The target is a bacterial SHSP domain-containing protein.

Target sequence: MIKFKSKKSIDDEIIRLLAGFSQMHLPALMDELNKWHPPVDVIEVEDKLIIIAEIAGMSIENIKITQNEDIITIQGTREETTGKTAPVFHHMEINYGPFERNIKIPTYFVDGKINAKYRNGFLQIEIERAEITIRKIEIE

Starting binder sequence: SSEELAEENREILDEAVERFMKQVPLSPEVKEELEEVVEKVRELIDLVGIEGGIFIALAIVILIYKDKPTLERLAKKLMNIVYDVYQKRKAKQ

The two are predicted to dock like this:
Amino acid sequence: MIKFKSKKSIDDEIIRLLAGFSQMHLPALMDELNKWHPPVDVIEVEDKLIIIAEIAGMSIENIKITQNEDIITIQGTREETTGKTAPVFHHMEINYGPFERNIKIPTYFVDGKINAKYRNGFLQIEIERAEITIRKIEIE
Amino acid sequence: SSEELAEENREILDEAVERFMKQVPLSPEVKEELEEVVEKVRELIDLVGIEGGIFIALAIVILIYKDKPTLERLAKKLMNIVYDVYQKRKAKQ
């Protein structure tokens, strides 16, 4: 799930694109090519897992966070801000459009309480370690 | 034929570039960067003479320019315009 900027990562991307094109599913190919991947840190401090994603310029309602087993998915669409005038671009580096990150978490966080907040362009997801219930079993 | 499909891909590219230039005002410096993207796509189109091969060429260019954000973004914008041109031509067939 973690993306590398390496030669092997590029080859994998090309293989995936060729498979999509072979099936002539252009919309799916376009979605993959337009998708960008926000930078993410995943850290564990004490009994919490903290996921920090750099996604500036978003409203909270336009960021979707879902969990399927031990995979947290962060996704949404960052729209270009356009005024009434057509700008002249002197530099064009900001990523826009659909984005996605799939993050595998340690199993002891899967059932943990999750809180998320968005501030100053950073999405922060906190996951507490799952509570363990210990029961004393009596032998008769 | 392979040659007919490559020519069709070139026509789609030319129309998309014309639209790009009308829709997206660029400084002279960024126009040179767009021309670099277009030249690379054109080179790859000549190697891939299949229906929709322009999208394979665009995908390769986007991947080549992953470490050059301006070129990557220009390639993505060009790709989306190419997609619109391609779909309109397919609807007329």

Every structure and outcome here comes from a model's prediction, and none from an experiment.

Is it true that L26Q with M79H would leave predicted binding unaffected? No, it drops sharply. In the starting binder, loop residue L26 rests on target F89, and M79 in helix 4 lies against target M30 and L33. The variant has no reliable docked position. Both mutations put polar groups against greasy surfaces, a plausible cost, though their effects cannot be separated.

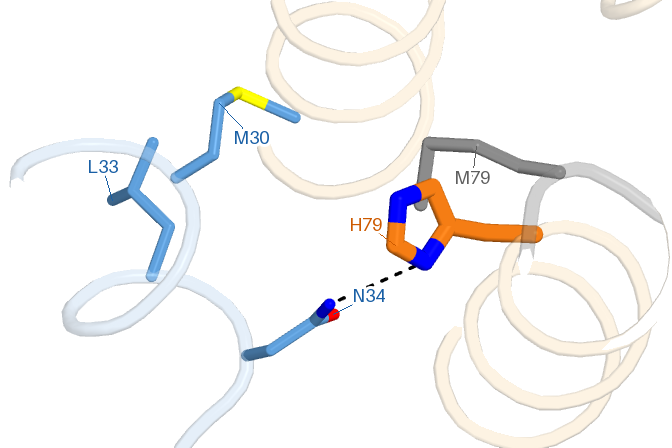
M79H beside target M30, L33 and N34, with the old side chain gray, the new one orange and target residues blue. The close-ups each come from a single predicted structure, whose polar contacts are dashed; only those that persist from model to model count as bonds in the text.

After S27M, is the binder expected to hold the target more or less avidly? Far less avidly. Binder loop residue S27 makes a backbone hydrogen bond with target F89 and touches target H90. With methionine, the model cannot settle on a complex. Methionine has the same backbone atoms, so serine's small size or hydroxyl probably matters this close to the target chain.

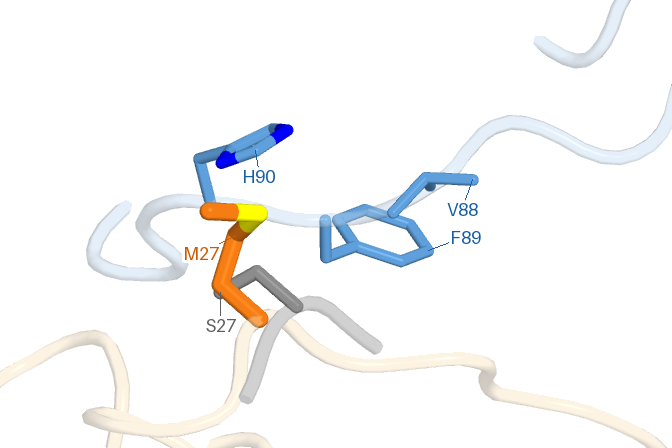
S27M, laid onto the parent's pose, near target V88, F89 and H90.

Suppose the budget covers only variants that improve predicted binding. Does S2G with L26A qualify? It does not; modelled binding falls steeply. Binder S2, in helix 1, has no steady target contact, whereas alanine at 26 removes most of the side chain that meets target F89. Docking becomes uncertain. Losing leucine is the likelier cause, although glycine could also loosen helix 1.

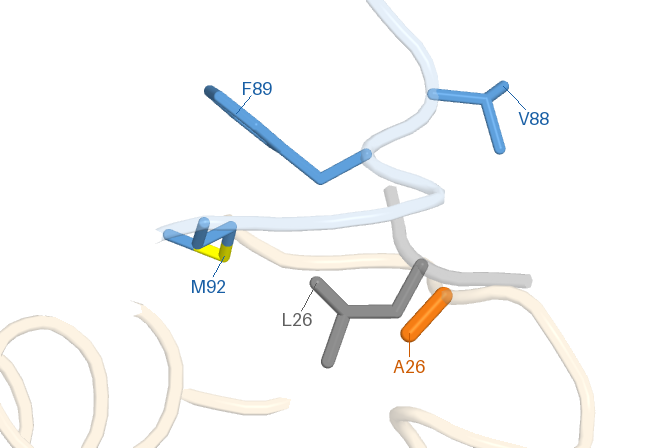
L26A, laid onto the parent's pose, near target V88, F89 and M92.

Would L63K leave computed binding where it is? No, it rises. In binder helix 3, L63 touches target E13 and L17, while K63 lies along target L17 and F21. Binder R73 also gains contact with target E93. Lysine's hydrocarbon stem may cover the hydrophobic patch while its charged tip stays in water. L63K joins the parent sequence, the best design so far, on which later mutations are made.

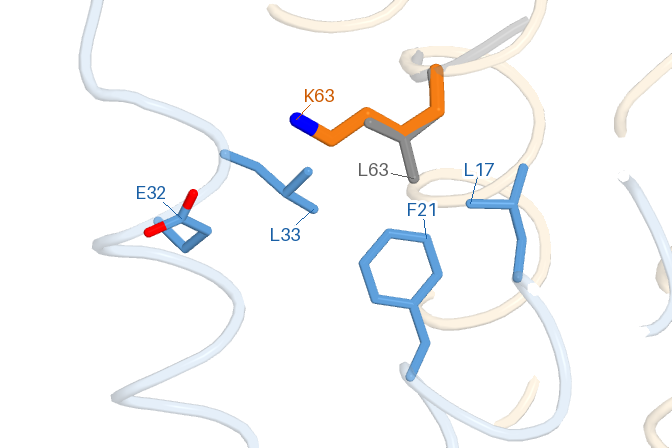
L63K, with the old binder laid onto the new pose, near target L17, F21, E32 and L33.

Does G52E make the modelled grip tighter or looser? Apparently neither. G52, in a binder loop, has no steady partner, and glutamate there reaches target L26. A charged side chain probably gains little from leaning on a leucine. The parent sequence keeps glycine.

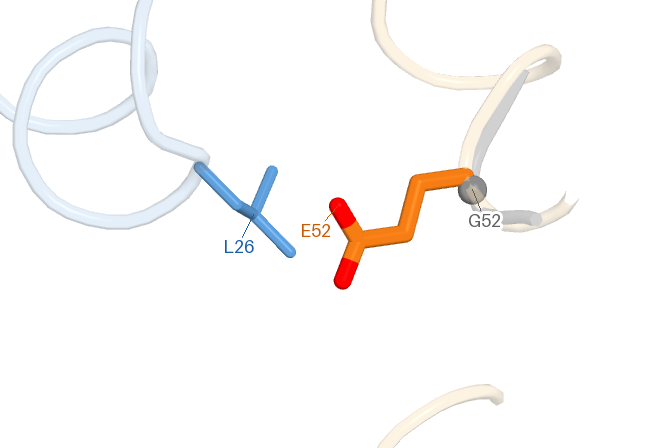
G52E beside target L26.

If only predicted gains are worth paying for, does S27D with R73M make the cut? No, it brings a large loss. Binder R73, in helix 4, forms a salt bridge with target E80, hydrogen bonds to the backbone of target I94, and touches target M92, E93 and Y96. Methionine cannot supply those polar bonds, and aspartate puts a charge beside the backbone pairing with target F89. Either could explain why no dependable complex emerges.

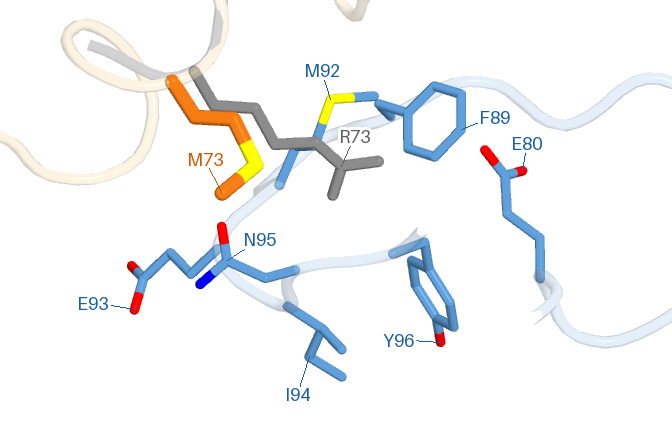
R73M among target E80, F89 and M92 through Y96.

Is it true that I64M makes no difference to predicted binding? No, it weakens. Binder I64, in helix 3, sits on target I14, but methionine meets target F4 instead. Binder I56, A59 and I60 lose their respective contacts with target S22, F21 and L18. New contacts with target F4 and L17 apparently do not compensate, suggesting that isoleucine seats the target helix better.

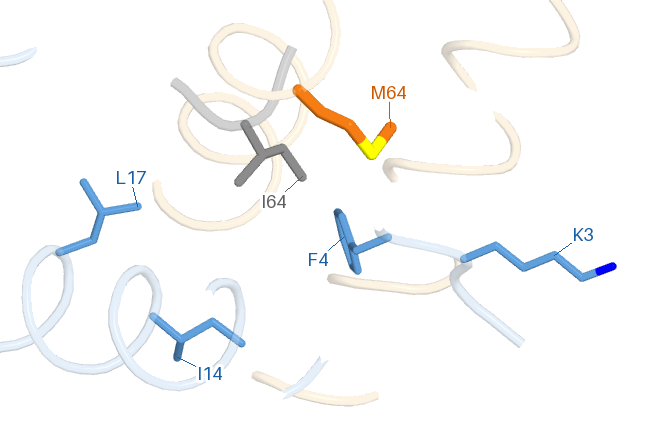
I64M near target K3, F4, I14 and L17.

With I60V and M79A, should the binder hold on more or less avidly? Predicted binding looks unchanged. In binder helix 3, valine keeps I60's contacts with target L17, L18 and F21 but loses I14. Alanine at 79 keeps target L33 and loses M30. Binder L47 and I56 pick up target L18, perhaps offsetting the trimming. Neither mutation is kept.

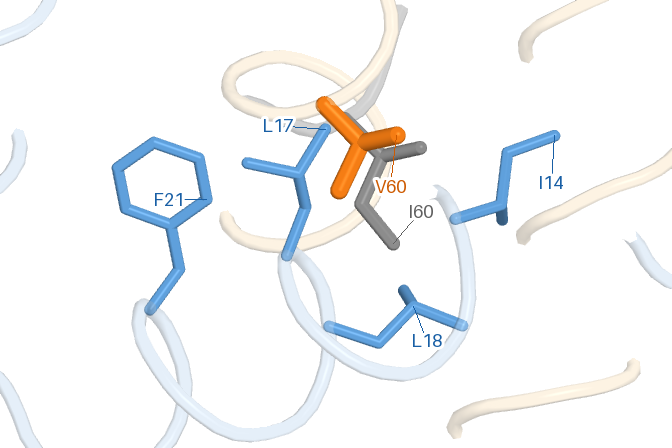
I60V against target I14, L17, L18 and F21.

Does L47V with P69S earn a place on a budget reserved for stronger predicted binders? It does not; the decline is large. Binder L47, in helix 2, rests on target F4, whereas valine only grazes target I2. In helix 4, serine retains P69's contact with target E93, though binder R73 loses its own. Shorter hydrophobic reach and the loss of proline's rigidity are both possible causes.

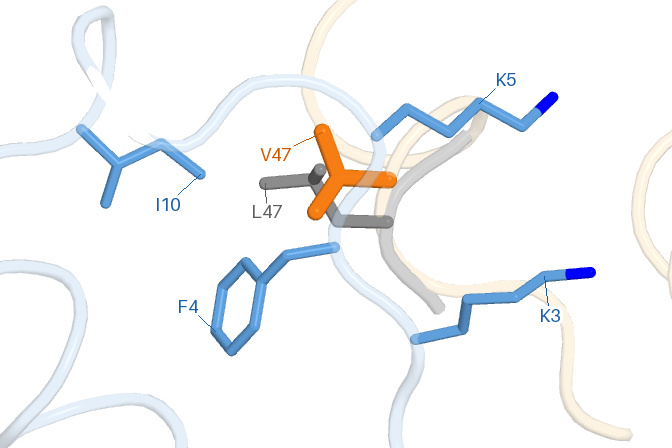
L47V near target K3, F4, K5 and I10.

Can A57G and I60L be made without affecting computed binding? No, it falls a long way. Both sit in binder helix 3, where A57 has no steady target contact and I60 nestles among target I14, L17, L18 and F21. The variant cannot be placed with confidence. Glycine may weaken the helix, or leucine's different branching may fit the patch poorly.

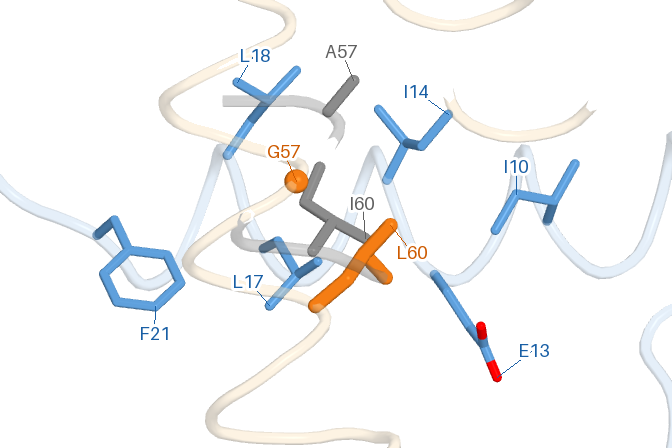
I60L and A57G near target I10, E13, I14, L17, L18 and F21.

After M79W, is the expected binding more or less avid? Less avid. Tryptophan keeps methionine's contacts with target M30 and L33 and adds target L26 and L29, while binder K63 gains a salt bridge to target E32. However, binder N80 loses its hydrogen bond to target N34, and binder F55 and Y86 let go of target M30 and L26, respectively. The bulky ring seems to gain contact at its neighbors' expense.

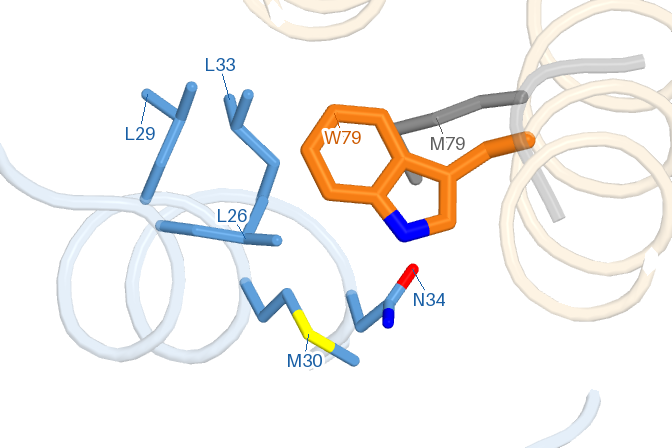
M79W among target L26, L29, M30, L33 and N34.

Would S2Y with R73Y qualify as a predicted improvement? No, it scores as a much weaker binder. Binder S2 has no regular partner to lose, but tyrosine at 73 removes the charge that pairs with target E80 and sets a large ring beside target M92 through Y96. No convincing complex forms in the model. A poor fit at 73 is plausible, though not isolated.

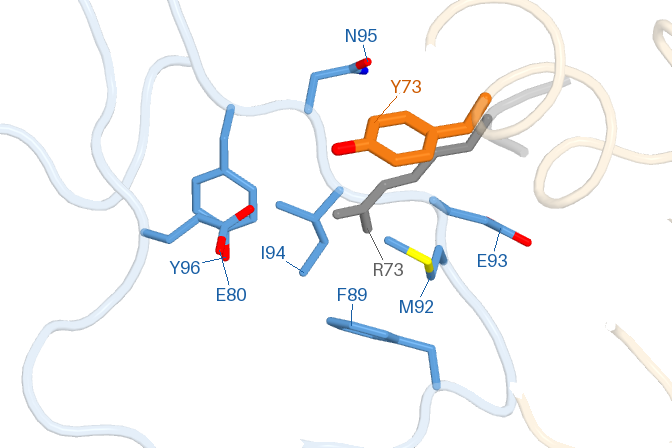
R73Y among target E80, F89 and M92 through Y96.

Is it true that K66N would leave modelled binding unaffected? Yes, essentially. K66, in a binder loop, only brushes target E13, and asparagine has no steady contact. Binder R73 also slips off target E93. These contacts appear to contribute little, and the parent sequence stays as it is.

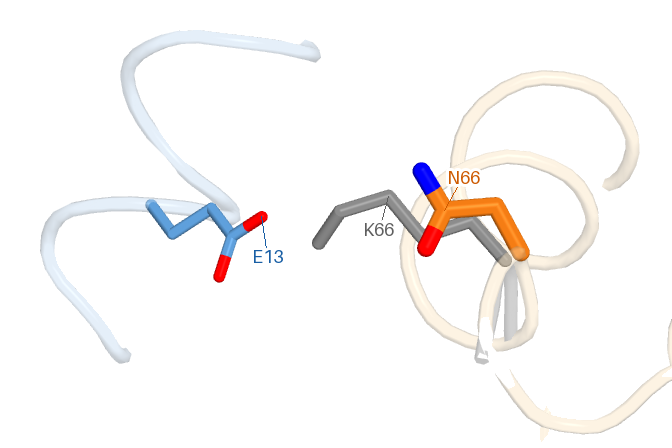
K66N near target E13.

Do A59T and M79L together tighten or loosen predicted binding? They loosen it greatly. Binder A59, in helix 3, fits against target F21, L29 and L33, close to where binder M79 meets target M30 and L33. The model finds no trustworthy arrangement for the variant. Threonine may crowd this hydrophobic spot, or leucine may lack methionine's adaptability.

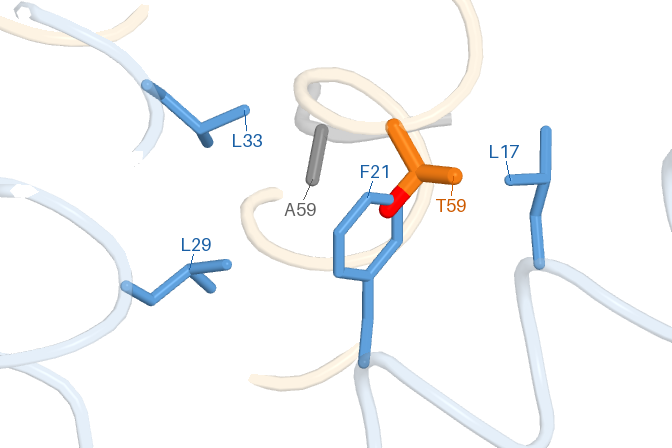
A59T, laid onto the parent's pose, near target L17, F21, L29 and L33.

With money only for predicted gains, is P25G with G49P worth ordering? It is; computed binding goes up. Glycine gives up binder P25's contacts with target A86, P87 and V88 but keeps the backbone hydrogen bond to target F89. Binder position 49, in another loop, has no steady contact before or after. Binder S27 and T70 gain hydrogen bonds to the backbone of target F89 and M92, respectively, while binder I60 loses target I14. Glycine may let its loop settle closer, and proline may stiffen the other. Both enter the parent sequence, with the credit undivided.

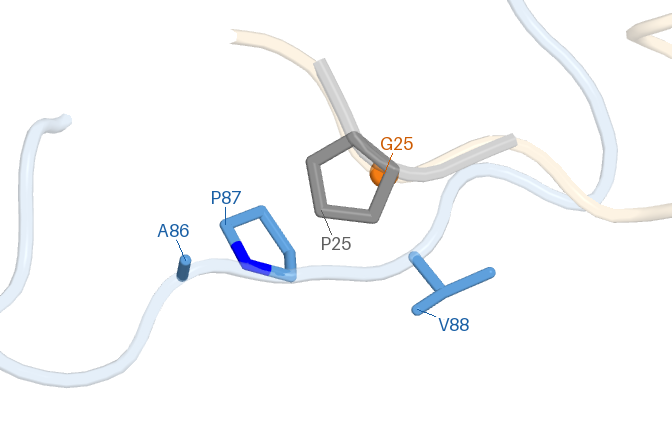
P25G beside target A86, P87 and V88.

Would I64R with N80S leave expected binding untouched? No, it drops markedly. Arginine at binder 64 trades the hydrophobic contact with target I14 for a salt bridge to target E13, but also approaches the like-charged target K5. In helix 4, serine loses N80's hydrogen bond to target N34 and merely skims target M30. Binder I56 and A59 also lose contacts. The salt bridge apparently cannot repay these combined costs.

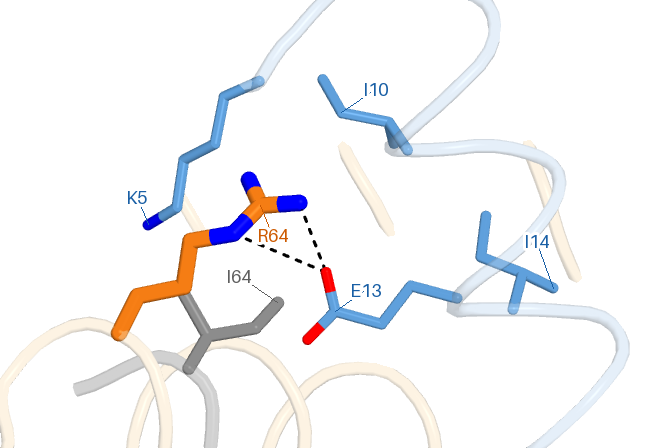
I64R near target K5, I10, E13 and I14.

After A59G and R73H, does the modelled binder hold more or less avidly? More avidly. Glycine at binder 59 only grazes target F21 and L33, yet binder I60 regains target I14 and binder V48 reaches target L18. Histidine at 73 gives up the salt bridge to target E80, keeps the hydrogen bond to the backbone of target I94, and adds one to target N95. Binder T70 now pairs backbone to backbone with target M92. The smaller residues may allow closer seating, though neither is tested alone. Both join the parent sequence.

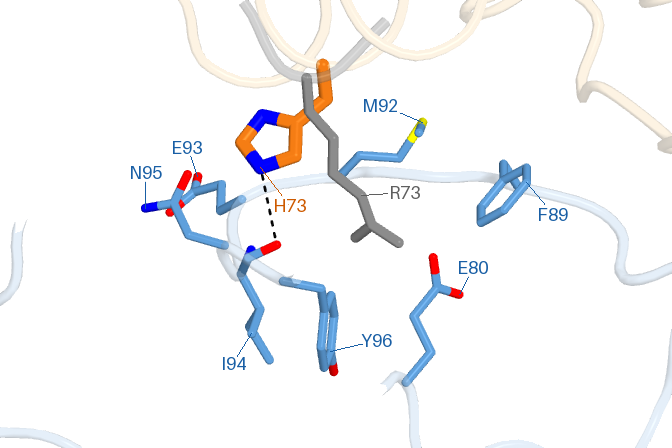
R73H among target E80, F89 and M92 through Y96.

Does I56M with K76R merit a budget meant for better predicted binding? It does not; the prediction goes down. In binder helix 3, methionine keeps I56's contacts with target L18, F21 and S22 and adds I2. In helix 4, arginine turns K76's glancing contacts into hydrogen bonds with target N95 and the backbone of target L33. But binder L26, V48 and K63 lose target F89, L18 and F21, respectively, which may outweigh the new bonds.

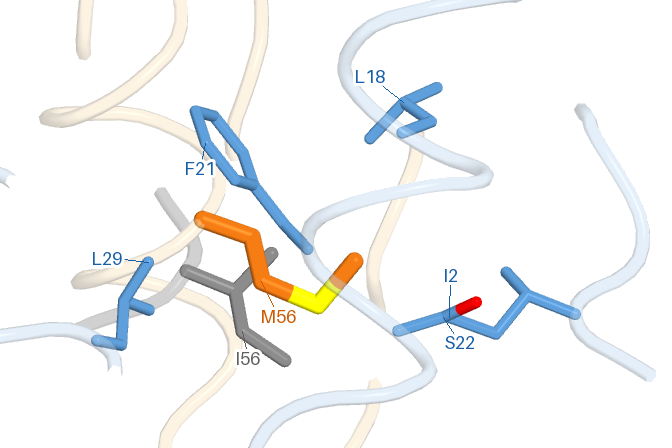
I56M near target I2, L18, F21, S22 and L29.

The best design overall carries P25G, G49P, A59G, L63K and R73H. It is predicted to bind far better than the starting binder, with a confidently modelled interface.

Final binder sequence: SSEELAEENREILDEAVERFMKQVGLSPEVKEELEEVVEKVRELIDLVPIEGGIFIALGIVIKIYKDKPTLEHLAKKLMNIVYDVYQKRKAKQ

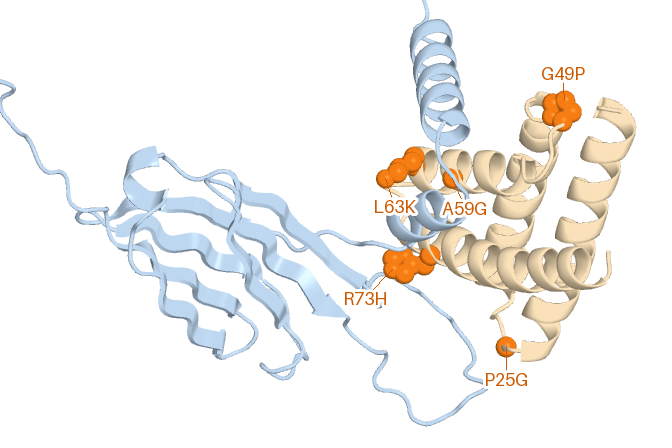
The final complex, with the target pale blue, the binder pale orange and the side chains that differ from the start as orange spheres.

The predictions favor a binder that covers the target's hydrophobic helices. Binder I56, I60 and the stem of K63 cover the patch around target L17, L18 and F21, with isoleucine preferred at 64. Binder F55, M79, Y83 and Y86 meet target L26, M30 and L33, while binder N80 hydrogen bonds to target N34. Position 59 does best when small.

Along target P87 through N95, the predictions favor backbone pairing through binder G25, S27 and T70. Binder L26 and L74 supply hydrophobic contact with target F89 and M92, and binder K77 pairs with target E80. A compact hydrogen-bonding histidine suits binder position 73, at least alongside G59.

The predictions argue against methionine at binder 27 or 64 and tryptophan at 79. Less certainly, since these mutations come in pairs, they discourage replacing binder L26 or N80, shortening L47, and putting methionine or tyrosine at 73. Above all, they disfavor adding contacts at the cost of the packing already in place.